# Editing a nanobody against UPF0223 protein SMU_1141c

The target is UPF0223 protein SMU_1141c: MTKNYAYPLDLSWSTEEITSVLSFLNLVEKAYENRVEAALLLKSYQNYKTIVSSKLQEKQIDRNFERVSGYSTYRAVQAAKAKEKGFISLEN

The starting nanobody, numbered sequentially and not by an antibody scheme: QVQLVESGGGLVQPGGSLRLSCAASGFTFSSYIMNWVRQPPGKGLEWVSGIDSDGSLTTYADSVEGRFTIIRDNDKKMVYLQMTSLKTEDTAVYYCAREPDDDDDLFSPNPPVEGQGTQVTVSS

Backbone model:
Amino acid sequence: MTKNYAYPLDLSWSTEEITSVLSFLNLVEKAYENRVEAALLLKSYQNYKTIVSSKLQEKQIDRNFERVSGYSTYRAVQAAKAKEKGFISLEN
Amino acid sequence: QVQLVESGGGLVQPGGSLRLSCAASGFTFSSYIMNWVRQPPGKGLEWVSGIDSDGSLTTYADSVEGRFTIIRDNDKKMVYLQMTSLKTEDTAVYYCAREPDDDDDLFSPNPPVEGQGTQVTVSS
Repeated sequence: MTKNYAYPLDLSWSTEEITSVLSFLNLVEKAYENRVEAALLLKSYQNYKTIVSSKLQEKQIDRNFERVSGYSTYRAVQAAKAKEKGFISLEN
Repeated sequence: QVQLVESGGGLVQPGGSLRLSCAASGFTFSSYIMNWVRQPPGKGLEWVSGIDSDGSLTTYADSVEGRFTIIRDNDKKMVYLQMTSLKTEDTAVYYCAREPDDDDDLFSPNPPVEGQGTQVTVSS
């Protein structure tokens, strides 16, 4: 069983905004499940932050996502920032 | 110079209510996200709730959502935690903690505590 959880989405978001947030969360999943390019994750994160611009909202999403998935958006972004170029791969 | 002073704790029975207060001084309060964190006996710090700098967004840990309400008053430089339906699991020292509300940094998963805290004991 690989995935059986709901993504922490905000019902007030447009379809485009939901797609952008999901795209970012999917890259966080790839970082844990296989590997992901650090630059790609960071570019997606920048777009994600235009939608989830509040640090507090970002914290809420991170906590809710980790509760259902076991994956931390915080750790993924920190690892990508530290790597800058190349791939990151994370363990739970 | 920076001070966060927690108060309002006490002994209460399960199902009871308390309102915690945090008085802030020595920094630009309206520029900070404020959080409540707690330390249960023999355990590490556990984040409870947060409120952004203008009060427009509040967040809660799953374990307290629906029971606790975080409130701030920027004019008085106060943050509060209204606790209801208290459980024995809520027994802890409660601290308020601050985090700069800016766009460029990642959020802080566990902001540092700076005050003495206030003891909440929920016991039959």

All structures and outcomes here are computed predictions, judged at the binding interface, and none is measured.

1. G50W is predicted to bind far more weakly than the starting design, our first parent sequence. The binder's G50 just grazes target L56, and with tryptophan there the complex cannot be modelled reliably. Glycine has no side chain, so it probably leaves room for the target helix that an indole ring would take away.

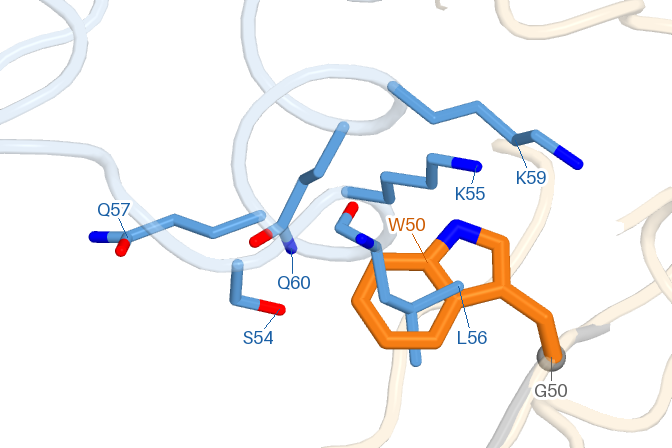
G50W laid onto the parent pose near target S54, K55, L56, Q57, K59 and Q60, with the old residue gray, the new one orange and target residues blue. The close-ups each come from a single predicted structure, whose polar contacts are dashed; the text counts only contacts that most of the models share.

2. D105G comes out about level in the prediction. The aspartate only brushes target K55, and the glycine is similarly marginal beside target K55 and K81. Elsewhere, binder N35 gains a hydrogen bond to target K59, and the backbone bond to target K55 passes from P100 to D104. This carboxylate seems dispensable, but the edit is not kept.

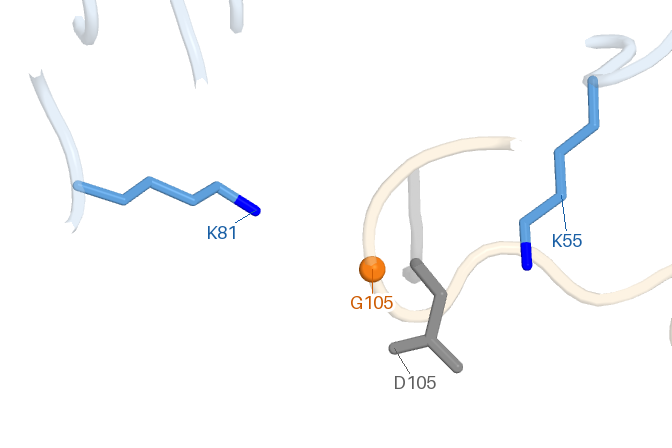
D105G beside target K55 and K81.

3. D52S underperforms in silico. The binder's D52 rests against target L56, whereas the serine mutant finds no dependable placement. The shorter side chain may cover that leucine less well, though there is no trustworthy structure to confirm it.

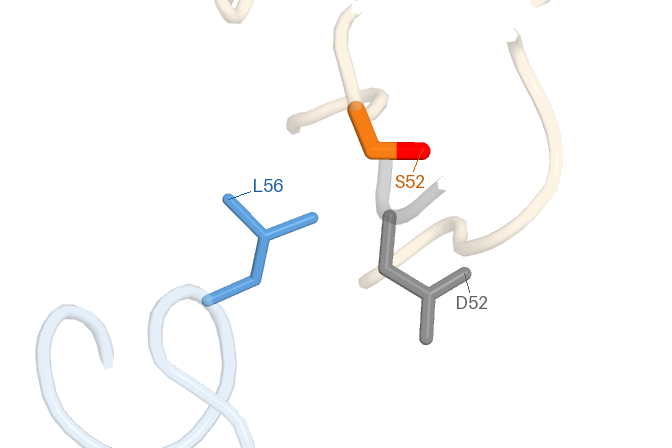
D52S next to target L56.

4. D52K with L106M is predicted to bind more tightly and becomes the parent sequence. Where D52 leaned on target L56, the lysine only skims S54 and L56. M106 keeps the leucine's contacts with target Y45, Y74 and V77 but gives up Q78. Flexible methionine may fit this hydrophobic patch better, but the contacts show no obvious gain, and neither edit can be credited alone.

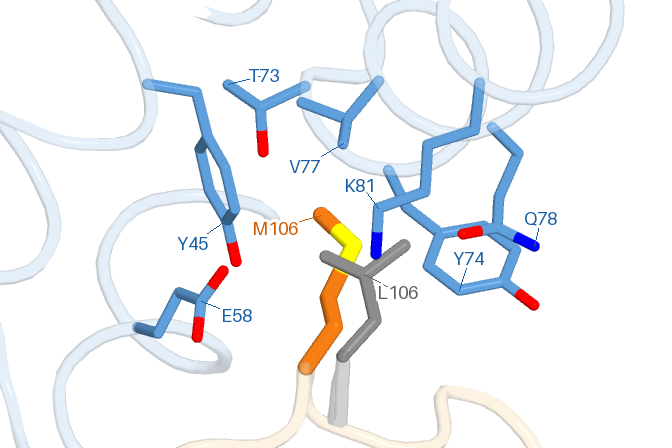
L106M among target Y45, E58, T73, Y74, V77, Q78 and K81.

5. F107W is expected to reduce affinity. The binder's F107 lies against target K55, E58, K59, D62 and Y74, and tryptophan keeps these neighbours while also reaching R63. The contacts alone do not explain the loss. Perhaps the larger ring fits awkwardly in a space that suits a phenyl group.

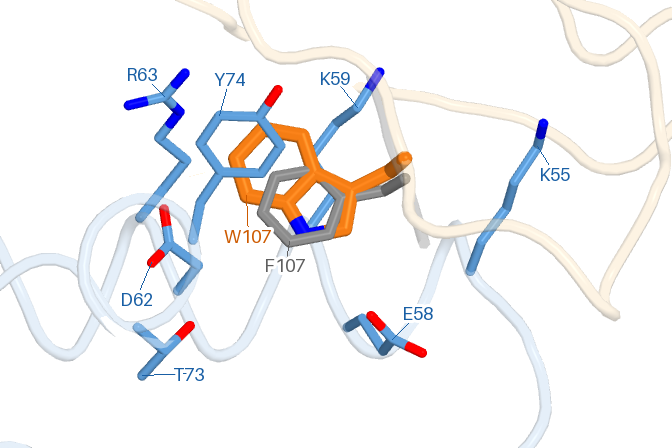
F107W amid target K55, E58, K59, D62, R63, T73 and Y74.

6. E99G comes out far behind in the prediction. In the parent sequence E99 forms a salt bridge with target K59, and without it the model cannot settle on a binding mode. Glycine removes both charge and bulk and may loosen the base of the CDR3 loop, so the bridge need not be the whole explanation.

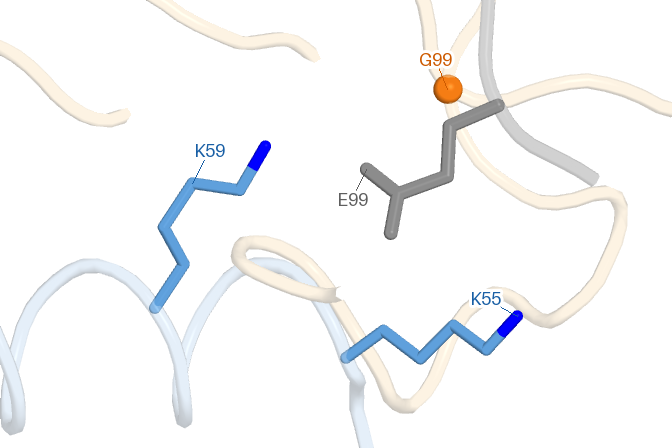
E99G laid onto the parent pose, with target K55 and K59.

7. N35I together with E99G is expected to give a much weaker binder. Both original residues engage target K59, N35 through a hydrogen bond and E99 through its salt bridge. Neither replacement side chain can do that, and no credible complex emerges. Since E99G is already so costly alone, the isoleucine's share is unknown.

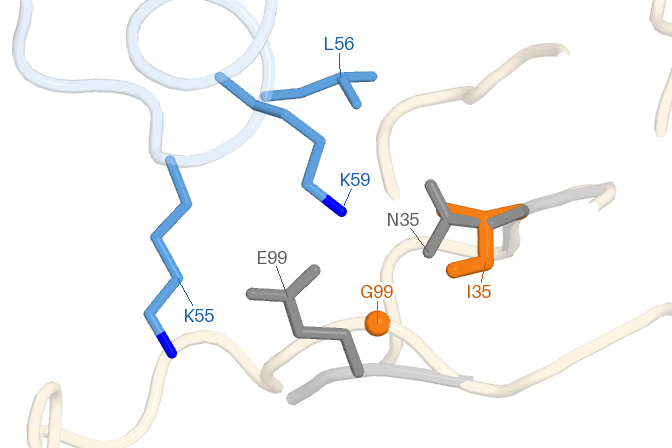
N35I and E99G laid onto the parent pose, with target K55, L56 and K59.

8. M106Y with P109D is predicted to bind more weakly. In the parent sequence M106 sits against target Y45, Y74 and V77, and P109 also touches Y74. The mutant's placement is uncertain. A bulkier ring or a new charge could each disturb this nonpolar packing, and the pair does not tell us which matters.

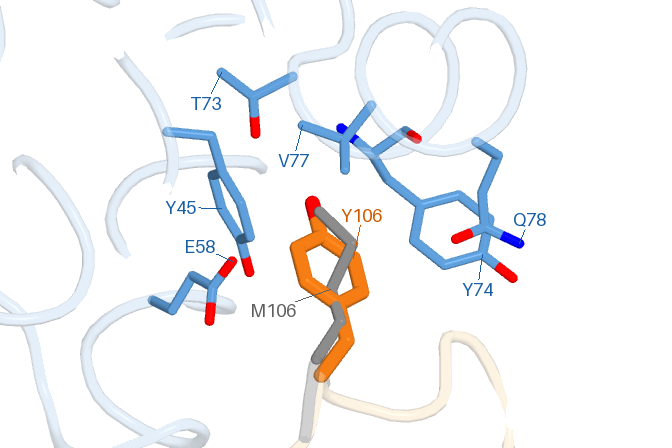
M106Y with target Y45, E58, T73, Y74, V77 and Q78.

9. K52S with M106Y underperforms badly in silico. The binder's K52 has only glancing contact with target S54 and L56, while M106 fills the patch around target Y74. The mutant yields no reliable complex. Each new residue has appeared in an earlier unfavorable mutant, so either or both may be responsible.

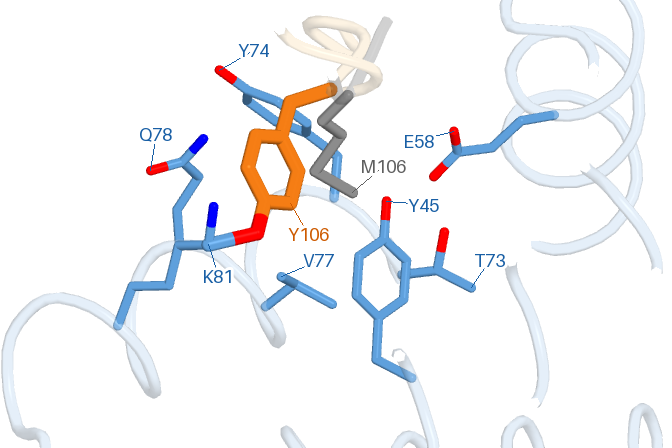
M106Y near target Y45, E58, T73, Y74, V77, Q78 and K81.

10. D102Q is expected to leave affinity about unchanged. Although D102 forms a salt bridge with target K55 in the starting design, it only brushes that lysine in the current parent sequence, and glutamine does the same. The charge appears to contribute little here, and the edit is not carried forward.

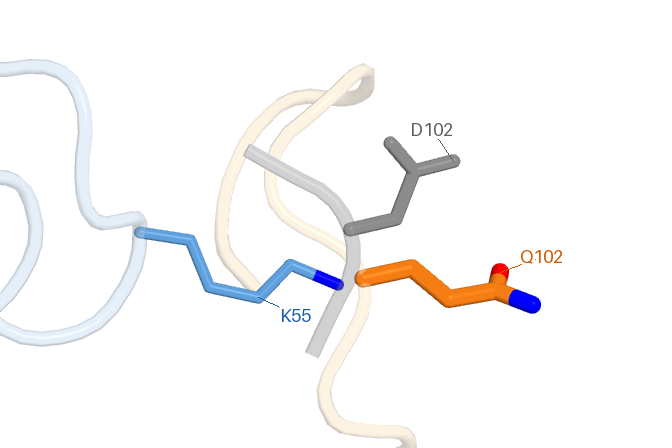
D102Q beside target K55.

11. G50L is predicted to bind much more weakly. The glycine's light touch on target L56 gives way to a complex that cannot be placed with confidence. One leucine might seem a natural partner for another, but this result and G50W together suggest there is no room for a large side chain.

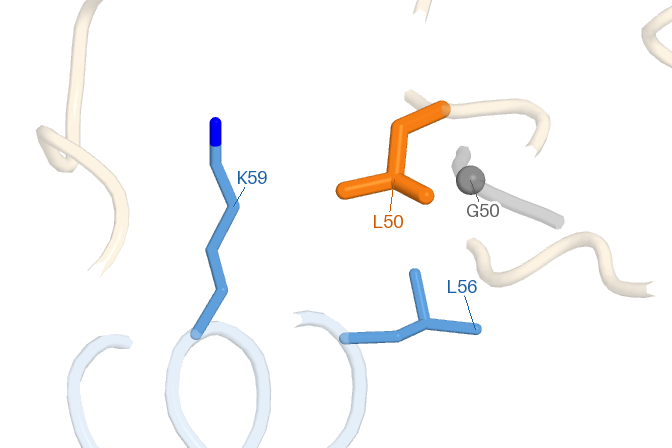
G50L with target L56 and K59.

12. P109V falls far behind in the prediction. The proline rests on target Y74, and the valine mutant has no well-defined binding mode. Valine is also nonpolar and similar in size, so the likely loss is proline's ring and the restraint it puts on the loop carrying binder M106 and F107.

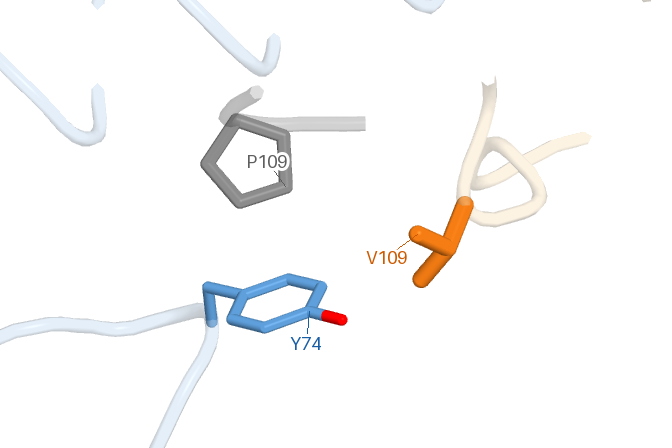
P109V laid onto the parent pose beside target Y74.

13. D101E outperforms the parent sequence in silico and is kept. The aspartate has no consistent target contact, but glutamate hydrogen-bonds to target S54 and pairs backbone to backbone with K55. Binder D103 gains a salt bridge to target K55, and F107 a backbone bond to target E58. In exchange, E99 loses its bridge to target K59 and P100 its backbone bond to target K55. The extra methylene plausibly supplies the reach that lets the loop resettle.

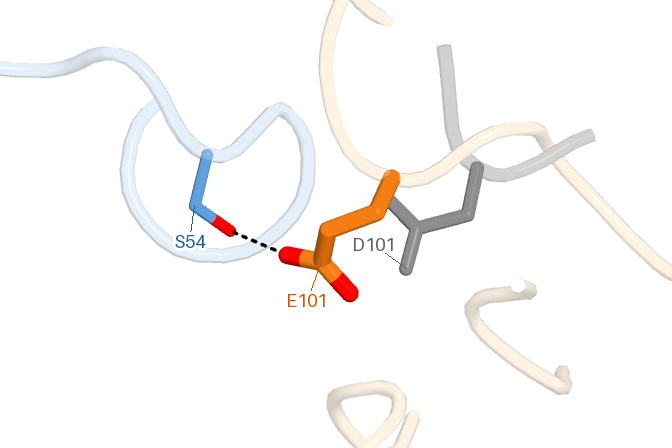
D101E next to target S54.

14. M106Y, now on its own, is expected to reduce affinity sharply. Methionine contacts target Y45, T73, Y74 and V77, while tyrosine leaves Y45 and T73 for Q78 and K81. The backbone bonds from E101 to target K55 and from F107 to target E58 disappear, although E99 regains its bridge to target K59. The rigid ring seems unable to sit where methionine does, and may displace the loop.

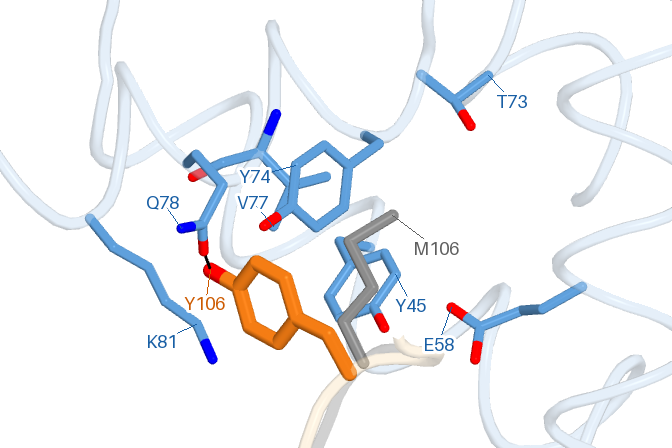
M106Y among target Y45, E58, T73, Y74, V77, Q78 and K81.

15. F107E is predicted to bind far more weakly. The ring's broad contact with target K55, E58, K59, D62 and Y74 is replaced by a salt bridge to K55 and a backbone bond to Y74. Binder E99 and D105 gain bridges to target K59 and K81 respectively, and M106 reaches K59. However, binder W47 loses its packing against K59, E99 its packing against K55, and E101 its bond to S54. Added charge pairs apparently cannot replace the aromatic packing.

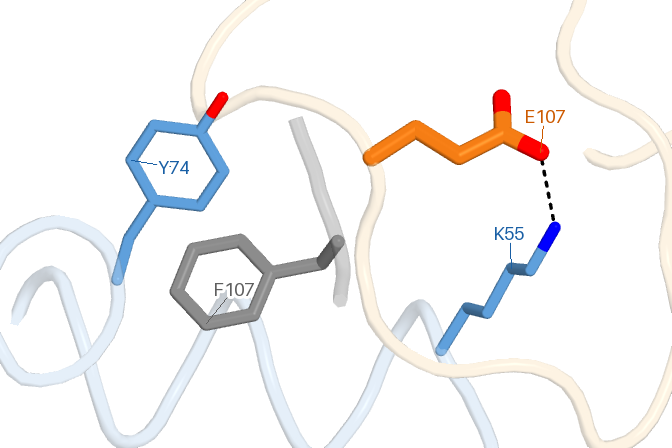
F107E with target K55 and Y74, the parent binder laid onto the mutant's pose.

16. D102N comes out ahead in the prediction and joins the parent sequence. The aspartate lightly touches target S53 and S54, and the asparagine just as lightly S53 and K55. Binder P109 gains a backbone bond to target K59 as F107 loses its own to target E58. These small shifts do not clearly explain the gain. Since glutamine made no difference in an earlier background, removing the charge may not be enough.

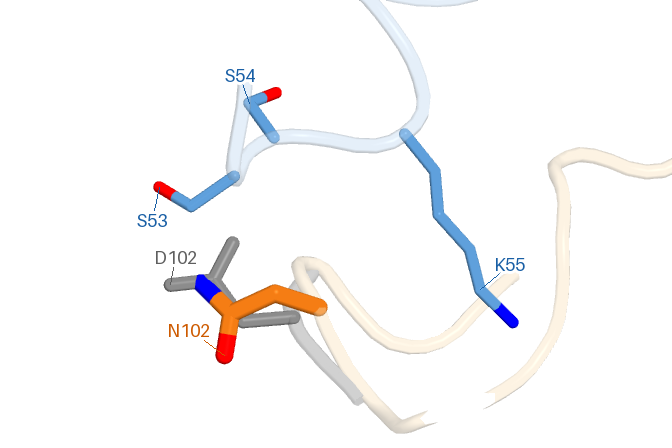
D102N near target S53, S54 and K55.

17. T59M is expected to enhance affinity and is kept. The binder's threonine contacts only target L56, whereas methionine stretches along the helix over L56, K59, Q60 and R63. Binder W47 loses its contact with target R63, while N102 gains hydrogen bonds to target K49 and the S53 backbone. The longer nonpolar side chain probably helps by covering the aliphatic parts of these helix residues.

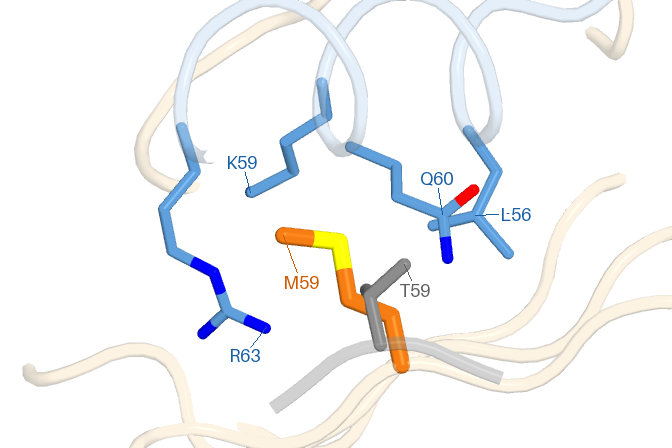
T59M alongside target L56, K59, Q60 and R63.

The best design carries D52K, T59M, D101E, D102N and L106M. It is predicted to bind far more tightly than the starting nanobody, with a confidently modelled interface.

Its sequence is: QVQLVESGGGLVQPGGSLRLSCAASGFTFSSYIMNWVRQPPGKGLEWVSGIKSDGSLTMYADSVEGRFTIIRDNDKKMVYLQMTSLKTEDTAVYYCAREPENDDDMFSPNPPVEGQGTQVTVSS

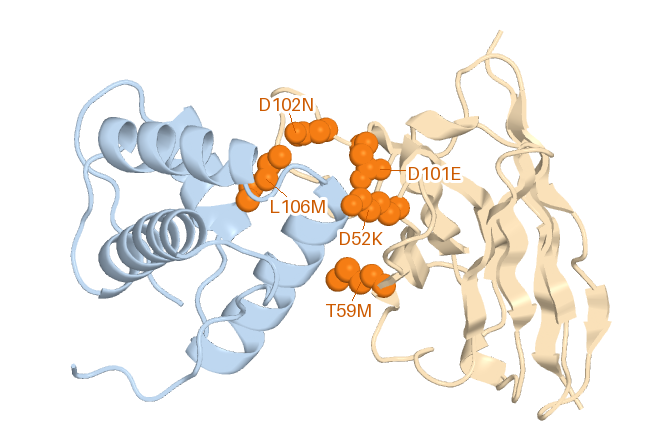
The final complex, with the target pale blue, the binder pale orange and side chains that differ from the start as orange spheres.

For this target, the predictions favor well-fitted nonpolar side chains, even where the surface is rich in charges. In the binder's CDR3, that means methionine at 106 against target Y45, Y74 and V77, although its advantage over leucine appears only alongside D52K. It also means phenylalanine at 107 among target K55, E58, K59, D62 and Y74, and proline at 109 against Y74. Along the target helix bearing L56, they favor a long, flexible methionine at binder position 59, with binder I33 and L57 also covering that leucine and G50 leaving it room.

Around this core, the predictions favor polar groups of suitable length: glutamate at 101 to reach target S54, and asparagine at 102 for target K49 and S53. They also favor keeping binder E99, which ends up lying against target K55 without its original salt bridge. The final model includes bridges from binder D103 to target K55 and from binder D62 to target R63 and R67, though no edit tests them.

The predictions disfavor bulk at binder position 50, tyrosine at 106, tryptophan or glutamate at 107, glycine at 99, serine at 52 and replacing P109. Extra contacts or salt bridges do not improve predicted binding here when they come at the expense of the core's fit.